# Edits to a minibinder against a DUF3781 domain-containing protein

The target was a DUF3781 domain-containing protein from the Terrabacteria group.

Target sequence: MKKLIENLDKLHTTELGKIRILRNLEIENTDVVGYCKTIIKDPLSTITEKGKNFYISKADITLTVNKHSYTIITAHKKK

Starting binder sequence: DNAGVSAKELNRIVDEILAETKDDFEKLAKRLGEAELRRVFRRRFYRRYGGQYSPSAISIVFLIVLAEQMASL

A model of the two together, with the target as the first chain:
């Protein structure tokens, strides 16, 4: 939990990740990583660690971040 | 480099595979704990798709597919 927050300066994504995040979250923000940081920093978010990933949930949004590289893999909304 | 496969093409492939694997993943989730579910799904995924795409492309696709399937549970 705190490990992710302490390493937000390492957070990044890929071109595929950006495509998934923008479409799945239905946003047009060009600063995808900055948007995700605001979610992770939000005290209302829940951060869990499962396998190789952090899962960050806030409201209907879930972010998936690789816990070793701090790569945002994807994001999506709950059904 | 993924042998010239664009991010847009990979994105389409992810969507196709998510649609194809949803039912199988949900059936497995009813029977298995989380650790076993991940292990069994990974094995079945690579058996079915491992030869269809470059190793780096299929690894990226798997990570996304697994993450999105797990988050829907």
């Amino acid at each position: 939990m705190k490990k992710l927050i302490e390493n937000l300066d390492k957070l990044h994504t890929t071109e595929l990740g950006k495509i998934r995040i923008l479409r799945n979250l239905e946003i047009e923000n060009t600063d995808v990583v900055g948007y995700c940081k605001t979610i992770i920093k939000d005290p209302l978010s829940t951060i869990t660690e499962k396998g190789k990933n952090f899962y960050i949930s806030k409201a209907d949004i879930t972010l998936t971040v690789n816990k070793h590289s701090y790569t945002i893999i994807t994001a999506h909304k709950k059904k | 480099d993924n042998a010239g496969v664009s991010a847009k093409e990979l994105n389409r492939i992810v969507d196709e595979i998510l649609a194809e694997t949803k039912d199988d993943f949900e059936k497995l989730a009813k029977r298995l704990g989380e650790a076993e579910l991940r292990r069994v799904f990974r094995r079945r995924f690579y058996r079915r798709y491992g030869g269809q795409y470059s190793p780096s492309a299929i690894s990226i696709v798997f990570l996304i597919v697994l993450a999105e399937q797990m988050a829907s549970l």

All structures and binding outcomes here were computed, and none was measured.

Mutant 1. The starting design was the first template, meaning the best design so far, and received N11S/K22L. In the binder's first helix, Asn11 lay against target Ile19 and hydrogen-bonded to target Arg20, while Lys22 had no lasting contact. Under these edits, predicted binding was far worse. No reliable complex emerged. Asn11 was the likelier cause, being at the interface, but the pair did not separate the two effects.

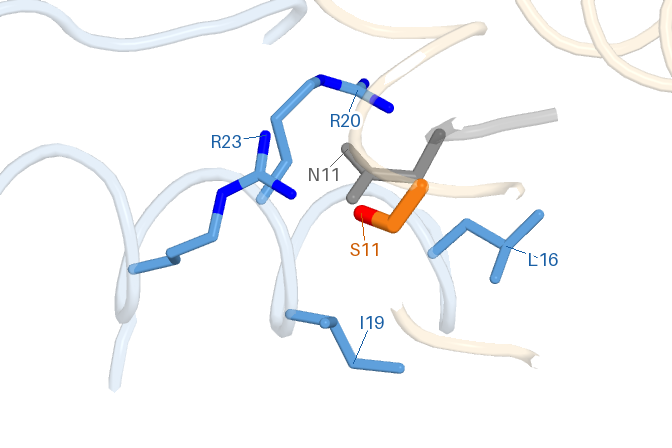
N11S beside target Leu16, Ile19, Arg20 and Arg23, with the old side chain gray, the new one orange and target residues blue. Only one of the repeated predictions is pictured each time, with dashes for its possible hydrogen bonds; the discussion ignores those that don't recur across predictions.

Mutant 2. L10Y/I64L altered Leu10 in the first helix and Ile64 in the third. Both rested on target Leu16, and Ile64 also met target Arg20. Relative to the template, predicted affinity was sharply lowered. The binder could not be placed with confidence. Tyrosine's bulk or leucine's different branching may have spoiled the fit around Leu16.

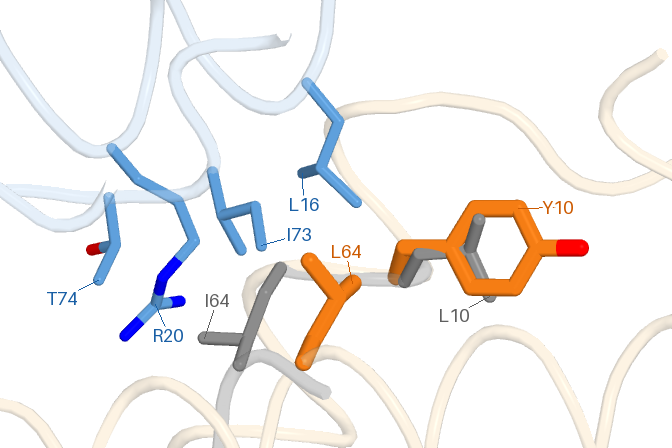
L10Y/I64L with target Leu16, Arg20, Ile73 and Thr74.

Mutant 3. Two edits were made to the third helix, I58A/A71M. Ile58 had no regular partner on the target, and Ala71 touched target His76. The predicted outcome for binding was an improvement, and both edits entered the template. Met71 packed against target Tyr55 and Thr62, while Ala58 stayed out of contact. Elsewhere, binder Glu68 gained target His76, binder Glu34 left target Lys50, and binder Arg38 approached the like-charged target Lys52. Methionine's long, flexible side chain plausibly covered surface beyond alanine's reach, although neither edit was tested alone.

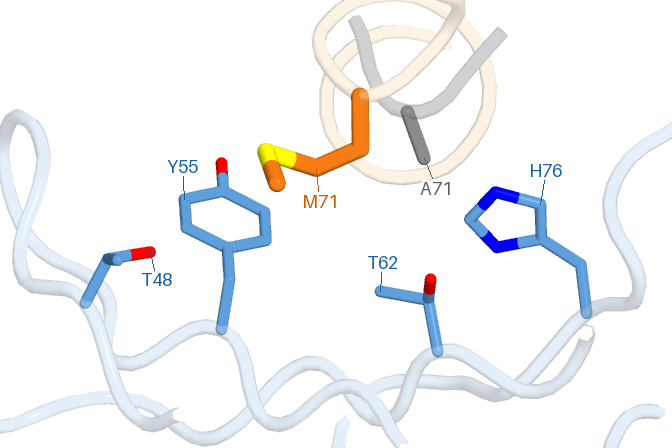
A71M with target Tyr55, Thr62 and His76.

Mutant 4. N11S/I13A shortened two side chains in the first helix. Asn11 now touched target Leu16 as well as Ile19 and Arg20, whereas Ile13 made no steady contact. Versus the template, the mutant was predicted to bind far worse. It gave no dependable pose, so a loss of interface contacts could not be distinguished from an effect of Ala13 on the binder's fold.

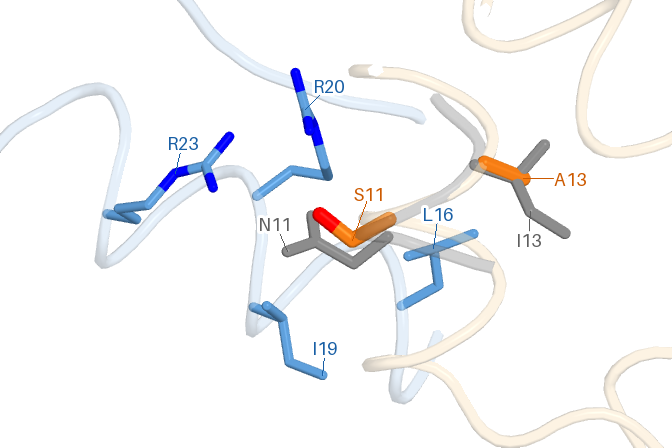
N11S/I13A laid onto the template's pose, near target Leu16, Ile19, Arg20 and Arg23.

Mutant 5. N11S/M71A replaced Asn11, the hydrogen-bond partner of target Arg20, and the methionine lying on target Tyr55 and Thr62. Computed affinity after these edits stood far below that of the template. The binding mode was unresolved, perhaps because separate parts of the interface had been weakened at once.

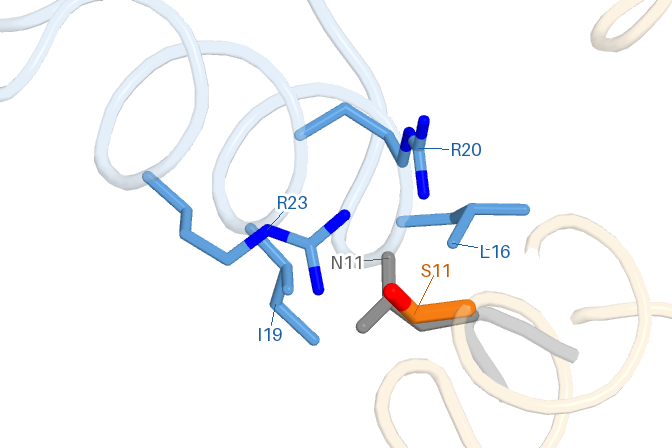
N11S superimposed on the template's pose, with target Leu16, Ile19 and Arg20.

Mutant 6. L63G/E68M fell in the third helix. Leu63 only grazed target Ile73, but Glu68 formed a salt bridge with target Arg20, hydrogen-bonded to target Asn24 and Thr74, and lay against Thr74 and His76. Under this pair, modelled binding was far worse. No convincing complex formed. Methionine could not supply a carboxylate's polar bonds, and glycine may also have loosened the helix.

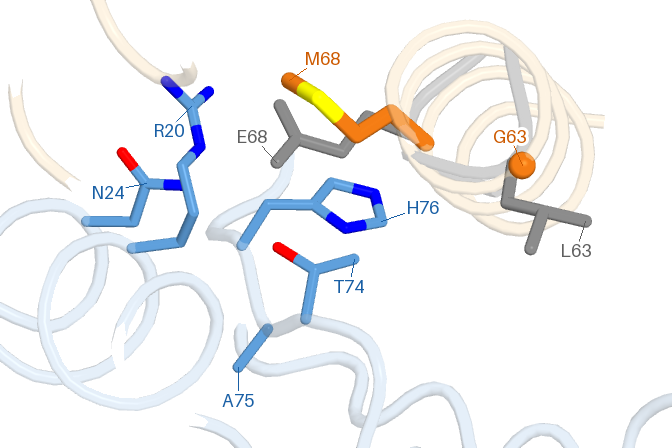
L63G/E68M laid onto the template's pose, with target Arg20, Asn24, Thr74 and His76.

Mutant 7. A35R changed a second-helix alanine that had no persistent contact with the target. Relative to the template, predicted affinity was neither appreciably raised nor lowered, and the edit was not kept. Arg35 found no partner either, which probably explained why its added size and charge mattered so little.

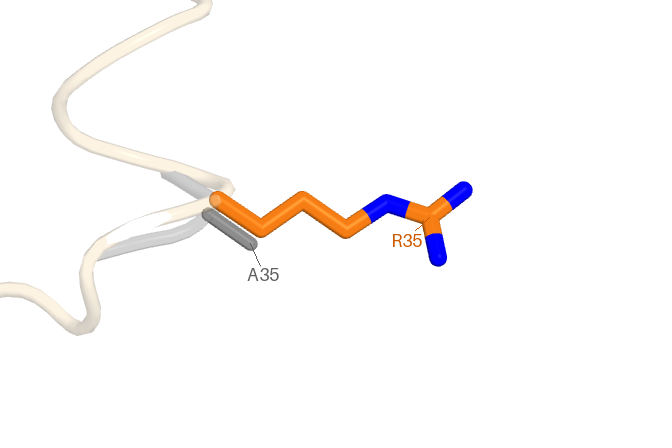
A35R, with no target residue near enough to be drawn.

Mutant 8. A single edit, E68Q, was made to the glutamate that linked target Arg20, Asn24 and Thr74. The predicted outcome for binding was a steep decline. The binder no longer had a well-defined pose. Glutamine is nearly the same size as glutamate and still forms hydrogen bonds, so the result pointed to a need for the charged carboxylate itself beside Arg20.

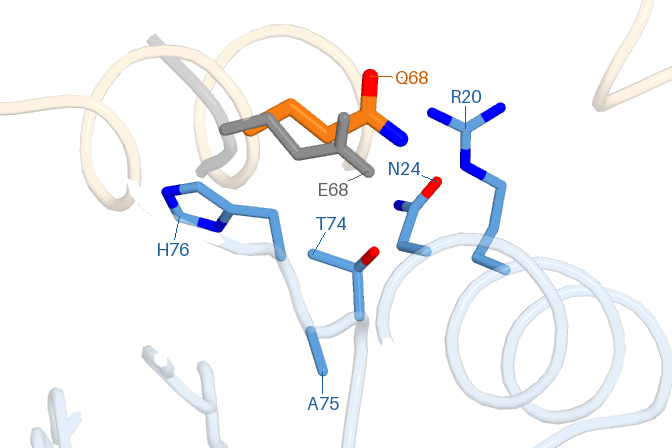
E68Q laid onto the template's pose, with target Arg20, Asn24 and Thr74.

Mutant 9. N11S alone removed the amide that bonded to target Arg20 and lay against target Leu16 and Ile19. Versus the template, this mutant was expected to bind far worse. No trustworthy pose remained. The serine was therefore sufficient to account for the declines of mutants 4 and 5. Its shorter side chain probably gave up contact on which this particular template depended.

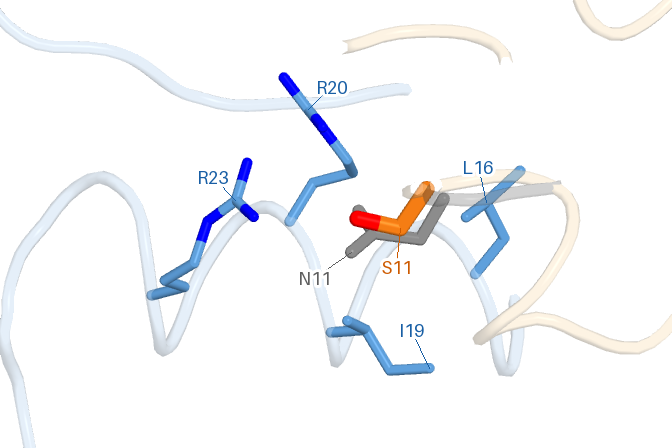
N11S overlaid on the template's pose, beside target Leu16, Ile19 and Arg20.

Mutant 10. A7V/N11D edited Ala7, which touched target Glu15 and Leu16, and Asn11, bonded to target Arg20 one helical turn away. Predicted affinity afterward stood about level with that of the template, which was retained. Val7 additionally reached target Ile19, while Asp11 left Ile19 and formed salt bridges with target Arg20 and Arg23. Aspartate, similar in size to asparagine, seemed to suit these arginines, though the new contacts brought no net gain.

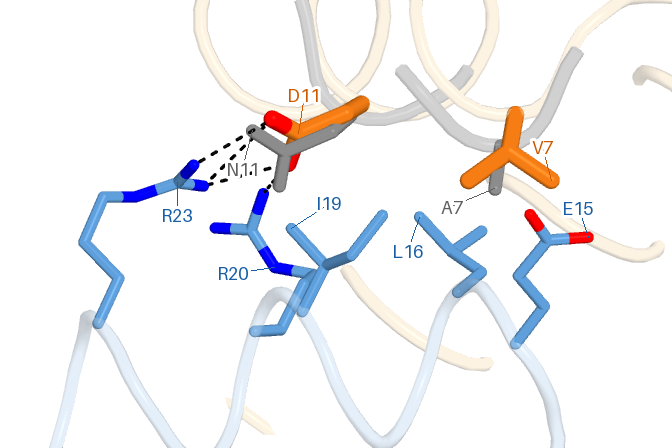
A7V/N11D with target Glu15, Leu16, Ile19, Arg20 and Arg23.

Mutant 11. E34L/E68G removed two binder carboxylates: Glu34 in the second helix, then paired with target Lys52, and Glu68, bonded to target Arg20, Asn24 and Thr74. Under these edits, computed binding was far worse. The complex could not be modelled reliably. Given mutant 8, losing the Glu68 side chain was probably enough, whatever Leu34 contributed.

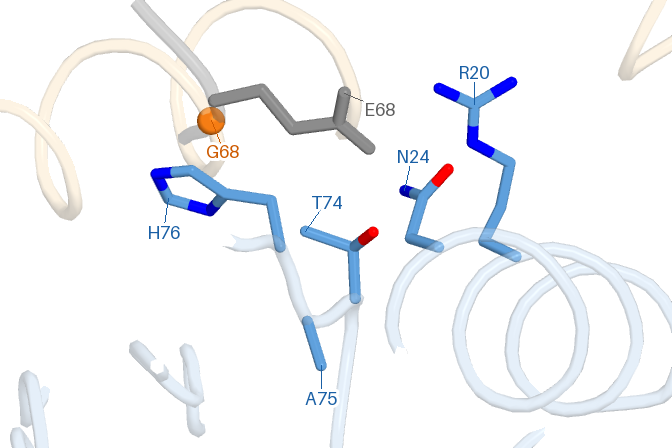
E68G laid onto the template's pose, with target Arg20, Asn24, Thr74 and His76.

Mutant 12. A67S added a hydroxyl to a third-helix alanine that sat against target Thr64. Relative to the template, predicted affinity was essentially unchanged, and the edit was set aside. Ser67 kept the Thr64 contact, binder Leu63 settled onto target Ile73, and binder Met71 lost target Tyr55. Serine was apparently small enough to fit, but gained no hydrogen bond to the target.

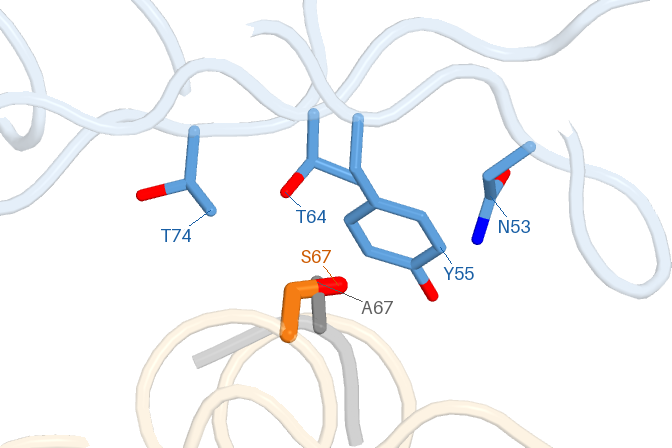
A67S with target Asn53, Tyr55, Thr64 and Thr74.

Mutant 13. Two aromatic residues were introduced by R38Y/I64F. Arg38, in the second helix, had been close to the positive charge of target Lys52, and Ile64 had rested on target Leu16. The predicted outcome for binding was a large decline. Tyr38 only brushed Lys52, while Phe64 spread over target Leu16, Gly17, Arg20 and Ile73. Binder Ala7 lost target Leu16, binder Ala67 lost target Thr64, and binder Met71 exchanged target Tyr55 for Thr74 and His76. The phenyl ring may have pushed its neighbours out of place, though its effect was not isolated.

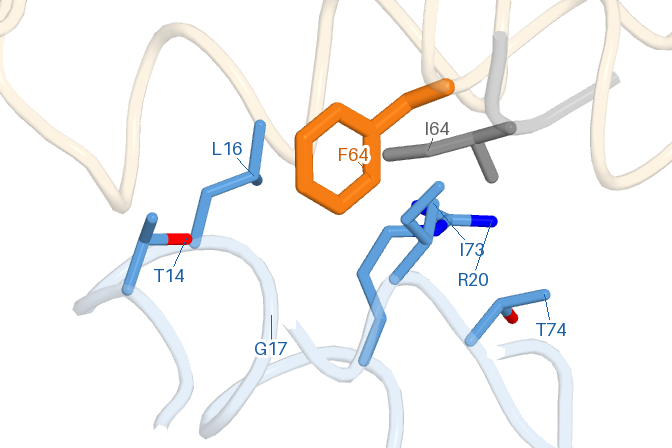
I64F with target Leu16, Gly17, Arg20 and Ile73.

Mutant 14. N2A/E34M replaced Asn2, a loop residue that skimmed target Glu15, and Glu34, the salt-bridge partner of target Lys52. Versus the template, the mutant was predicted to bind about equally well, and it was not adopted. Neither new residue held a contact, and binder Arg38 was no longer close to Lys52. Either the salt bridge was worth little, as exposed ones often are, or reduced repulsion offset its loss.

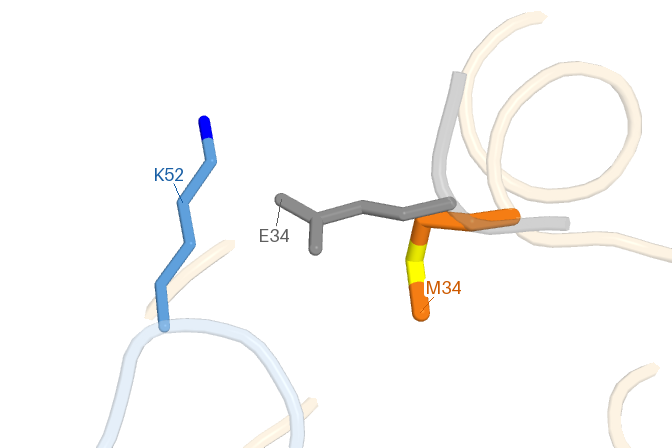
E34M with target Lys52.

Mutant 15. K8E/L63D placed acidic residues in the first and third helices, where Lys8 had only glanced off target Ile19 and Leu63 off target Ile73. Predicted affinity after these edits stood above that of the template, and both were carried forward. Glu8 packed against Ile19, Asp63 formed a salt bridge with target Lys52, and binder Ile64 gained target Thr74. A more negative binder plausibly complemented this arginine- and lysine-rich site, but the credit could not be divided between the edits.

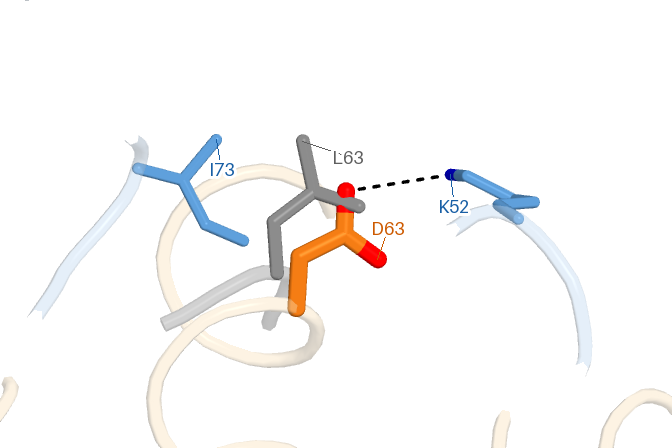
L63D with target Lys52 and Ile73.

Mutant 16. D15G/E68Y removed two acidic partners of target Arg20. Asp15, in the binder's first helix, had also paired with target Arg23, and Glu68 had bonded to target Asn24 and Thr74. Under these edits, predicted binding was far worse. The binder adopted a different pose, with Gly15 out of contact. Tyr68 lay among target Thr14, Leu16, Gly17, Arg20 and Ile73, with hydrogen bonds that included Thr14 and the backbones of Gly17 and Ile73. These contacts apparently did not make up for the lost salt bridges.

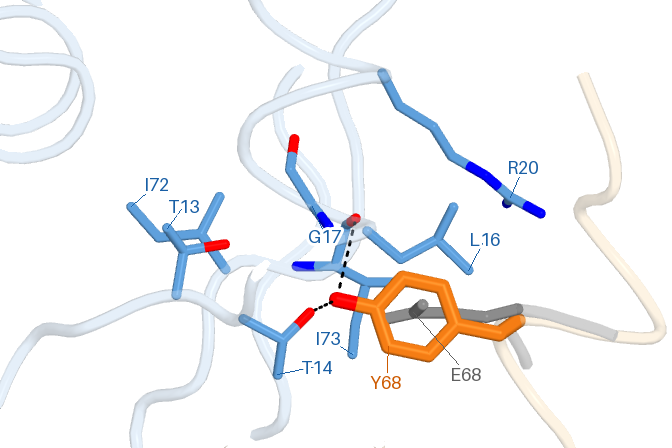
E68Y with the old binder laid onto the new pose, near target Thr14, Leu16, Gly17, Arg20 and Ile73.

Mutant 17. A67V enlarged the alanine facing target Thr64. Relative to the template, computed affinity was lowered. Val67 touched both Thr64 and target Thr74, and binder Met71 gained target His76, but binder Ile64 and Glu68 lost their packing against Thr74. Since serine had been tolerated, the larger, branched valine probably crowded its neighbours off that threonine.

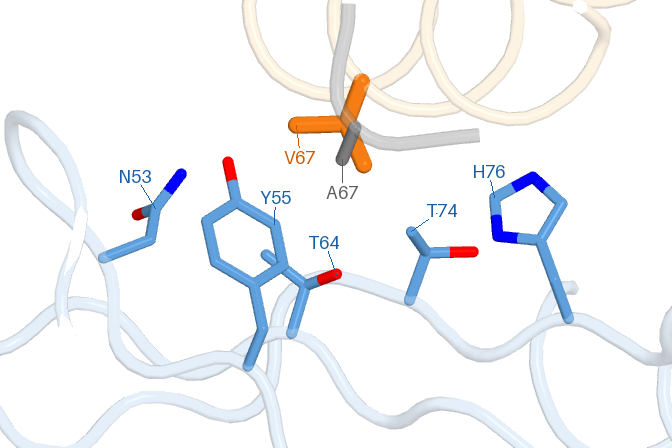
A67V with target Tyr55, Thr64, Thr74 and His76.

Mutant 18. The edit L66Y was made at a third-helix leucine with no sustained target contact. The predicted outcome for binding was an improvement, and the mutant became the template. Tyr66 made only faint contact with target Tyr55. Binder Asn11 gained a backbone hydrogen bond to target Arg20, and binder Glu34 and Arg38 packed against target Lys50 and Lys52, respectively. Binder Ala7 and Asn11 lost target Leu16, and binder Glu68 lost target His76. The tyrosine's own contact hardly explained the gain, which may have come from a small resettling of the interface.

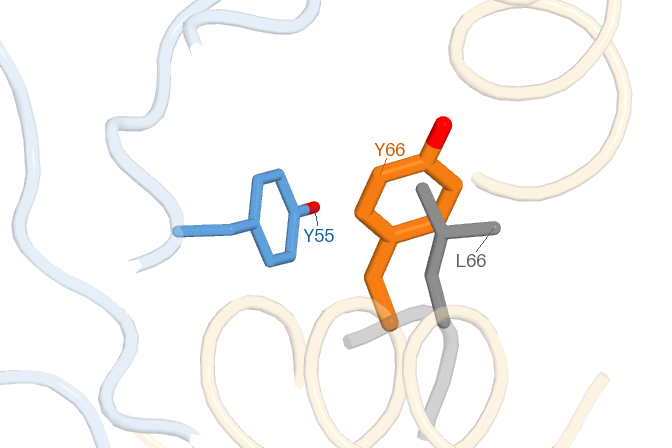
L66Y with target Tyr55.

Mutant 19. N11S/I64V trimmed Asn11, which touched target Ile19 and bonded to Arg20, and Ile64, which lay among target Leu16, Arg20, Ile73 and Thr74. Versus the template, the mutant was predicted to bind about as well, and the template was kept. Ser11 preserved the hydrogen bonds to Arg20 but lost Ile19, and Val64 lost only Ile73. Binder Glu8 took up Ile19, binder Met71 gained target Thr64 and Thr74, and binder Asp63 left Ile73. The edits adopted since mutant 9 may have made serine tolerable, although compensation by Val64 could not be excluded.

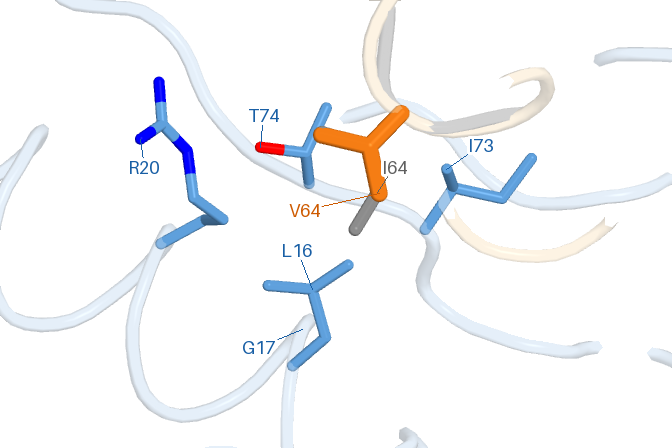
I64V with target Leu16, Arg20, Ile73 and Thr74.

The best design was mutant 18, which carried K8E/I58A/L63D/L66Y/A71M. It was predicted to bind far better than the starting design, through a confidently modelled interface.

Final binder sequence: DNAGVSAEELNRIVDEILAETKDDFEKLAKRLGEAELRRVFRRRFYRRYGGQYSPSAASIVFDIVYAEQMMSL

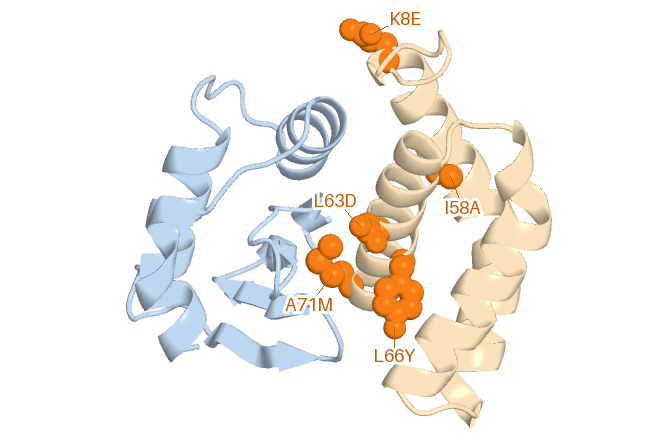
The final complex, with the target pale blue, the binder pale orange and side chains that differ from the start as orange spheres.

The predictions favored a binder that met target Arg20 and Arg23 with acidic and hydrogen-bonding side chains. Binder Glu68 was the clearest requirement, since even glutamine could not replace it. Binder Asp15 paired with both arginines, though it was never edited alone. Position 11 was served by asparagine, or by aspartate alongside Val7, whereas serine was tolerated only in the last template together with Val64.

Around this polar centre, the predictions favored closely fitted packing: binder Leu10 and Ile64 on target Leu16, a small residue at 67 against target Thr64, and methionine at 71 reaching target Tyr55 and Thr62. They also favored tyrosine at 66 and the acidic pair at 8 and 63, although in the final model Asp63 lay against target Ile73 without its earlier salt bridge. Binder positions 2, 34 and 35 tolerated the edits of mutants 7 and 14. The changes to avoid were removing the carboxylate at 68, placing valine at 67, shortening Asn11 without support elsewhere and, on the evidence of paired edits only, putting aromatic rings at 10 or 64.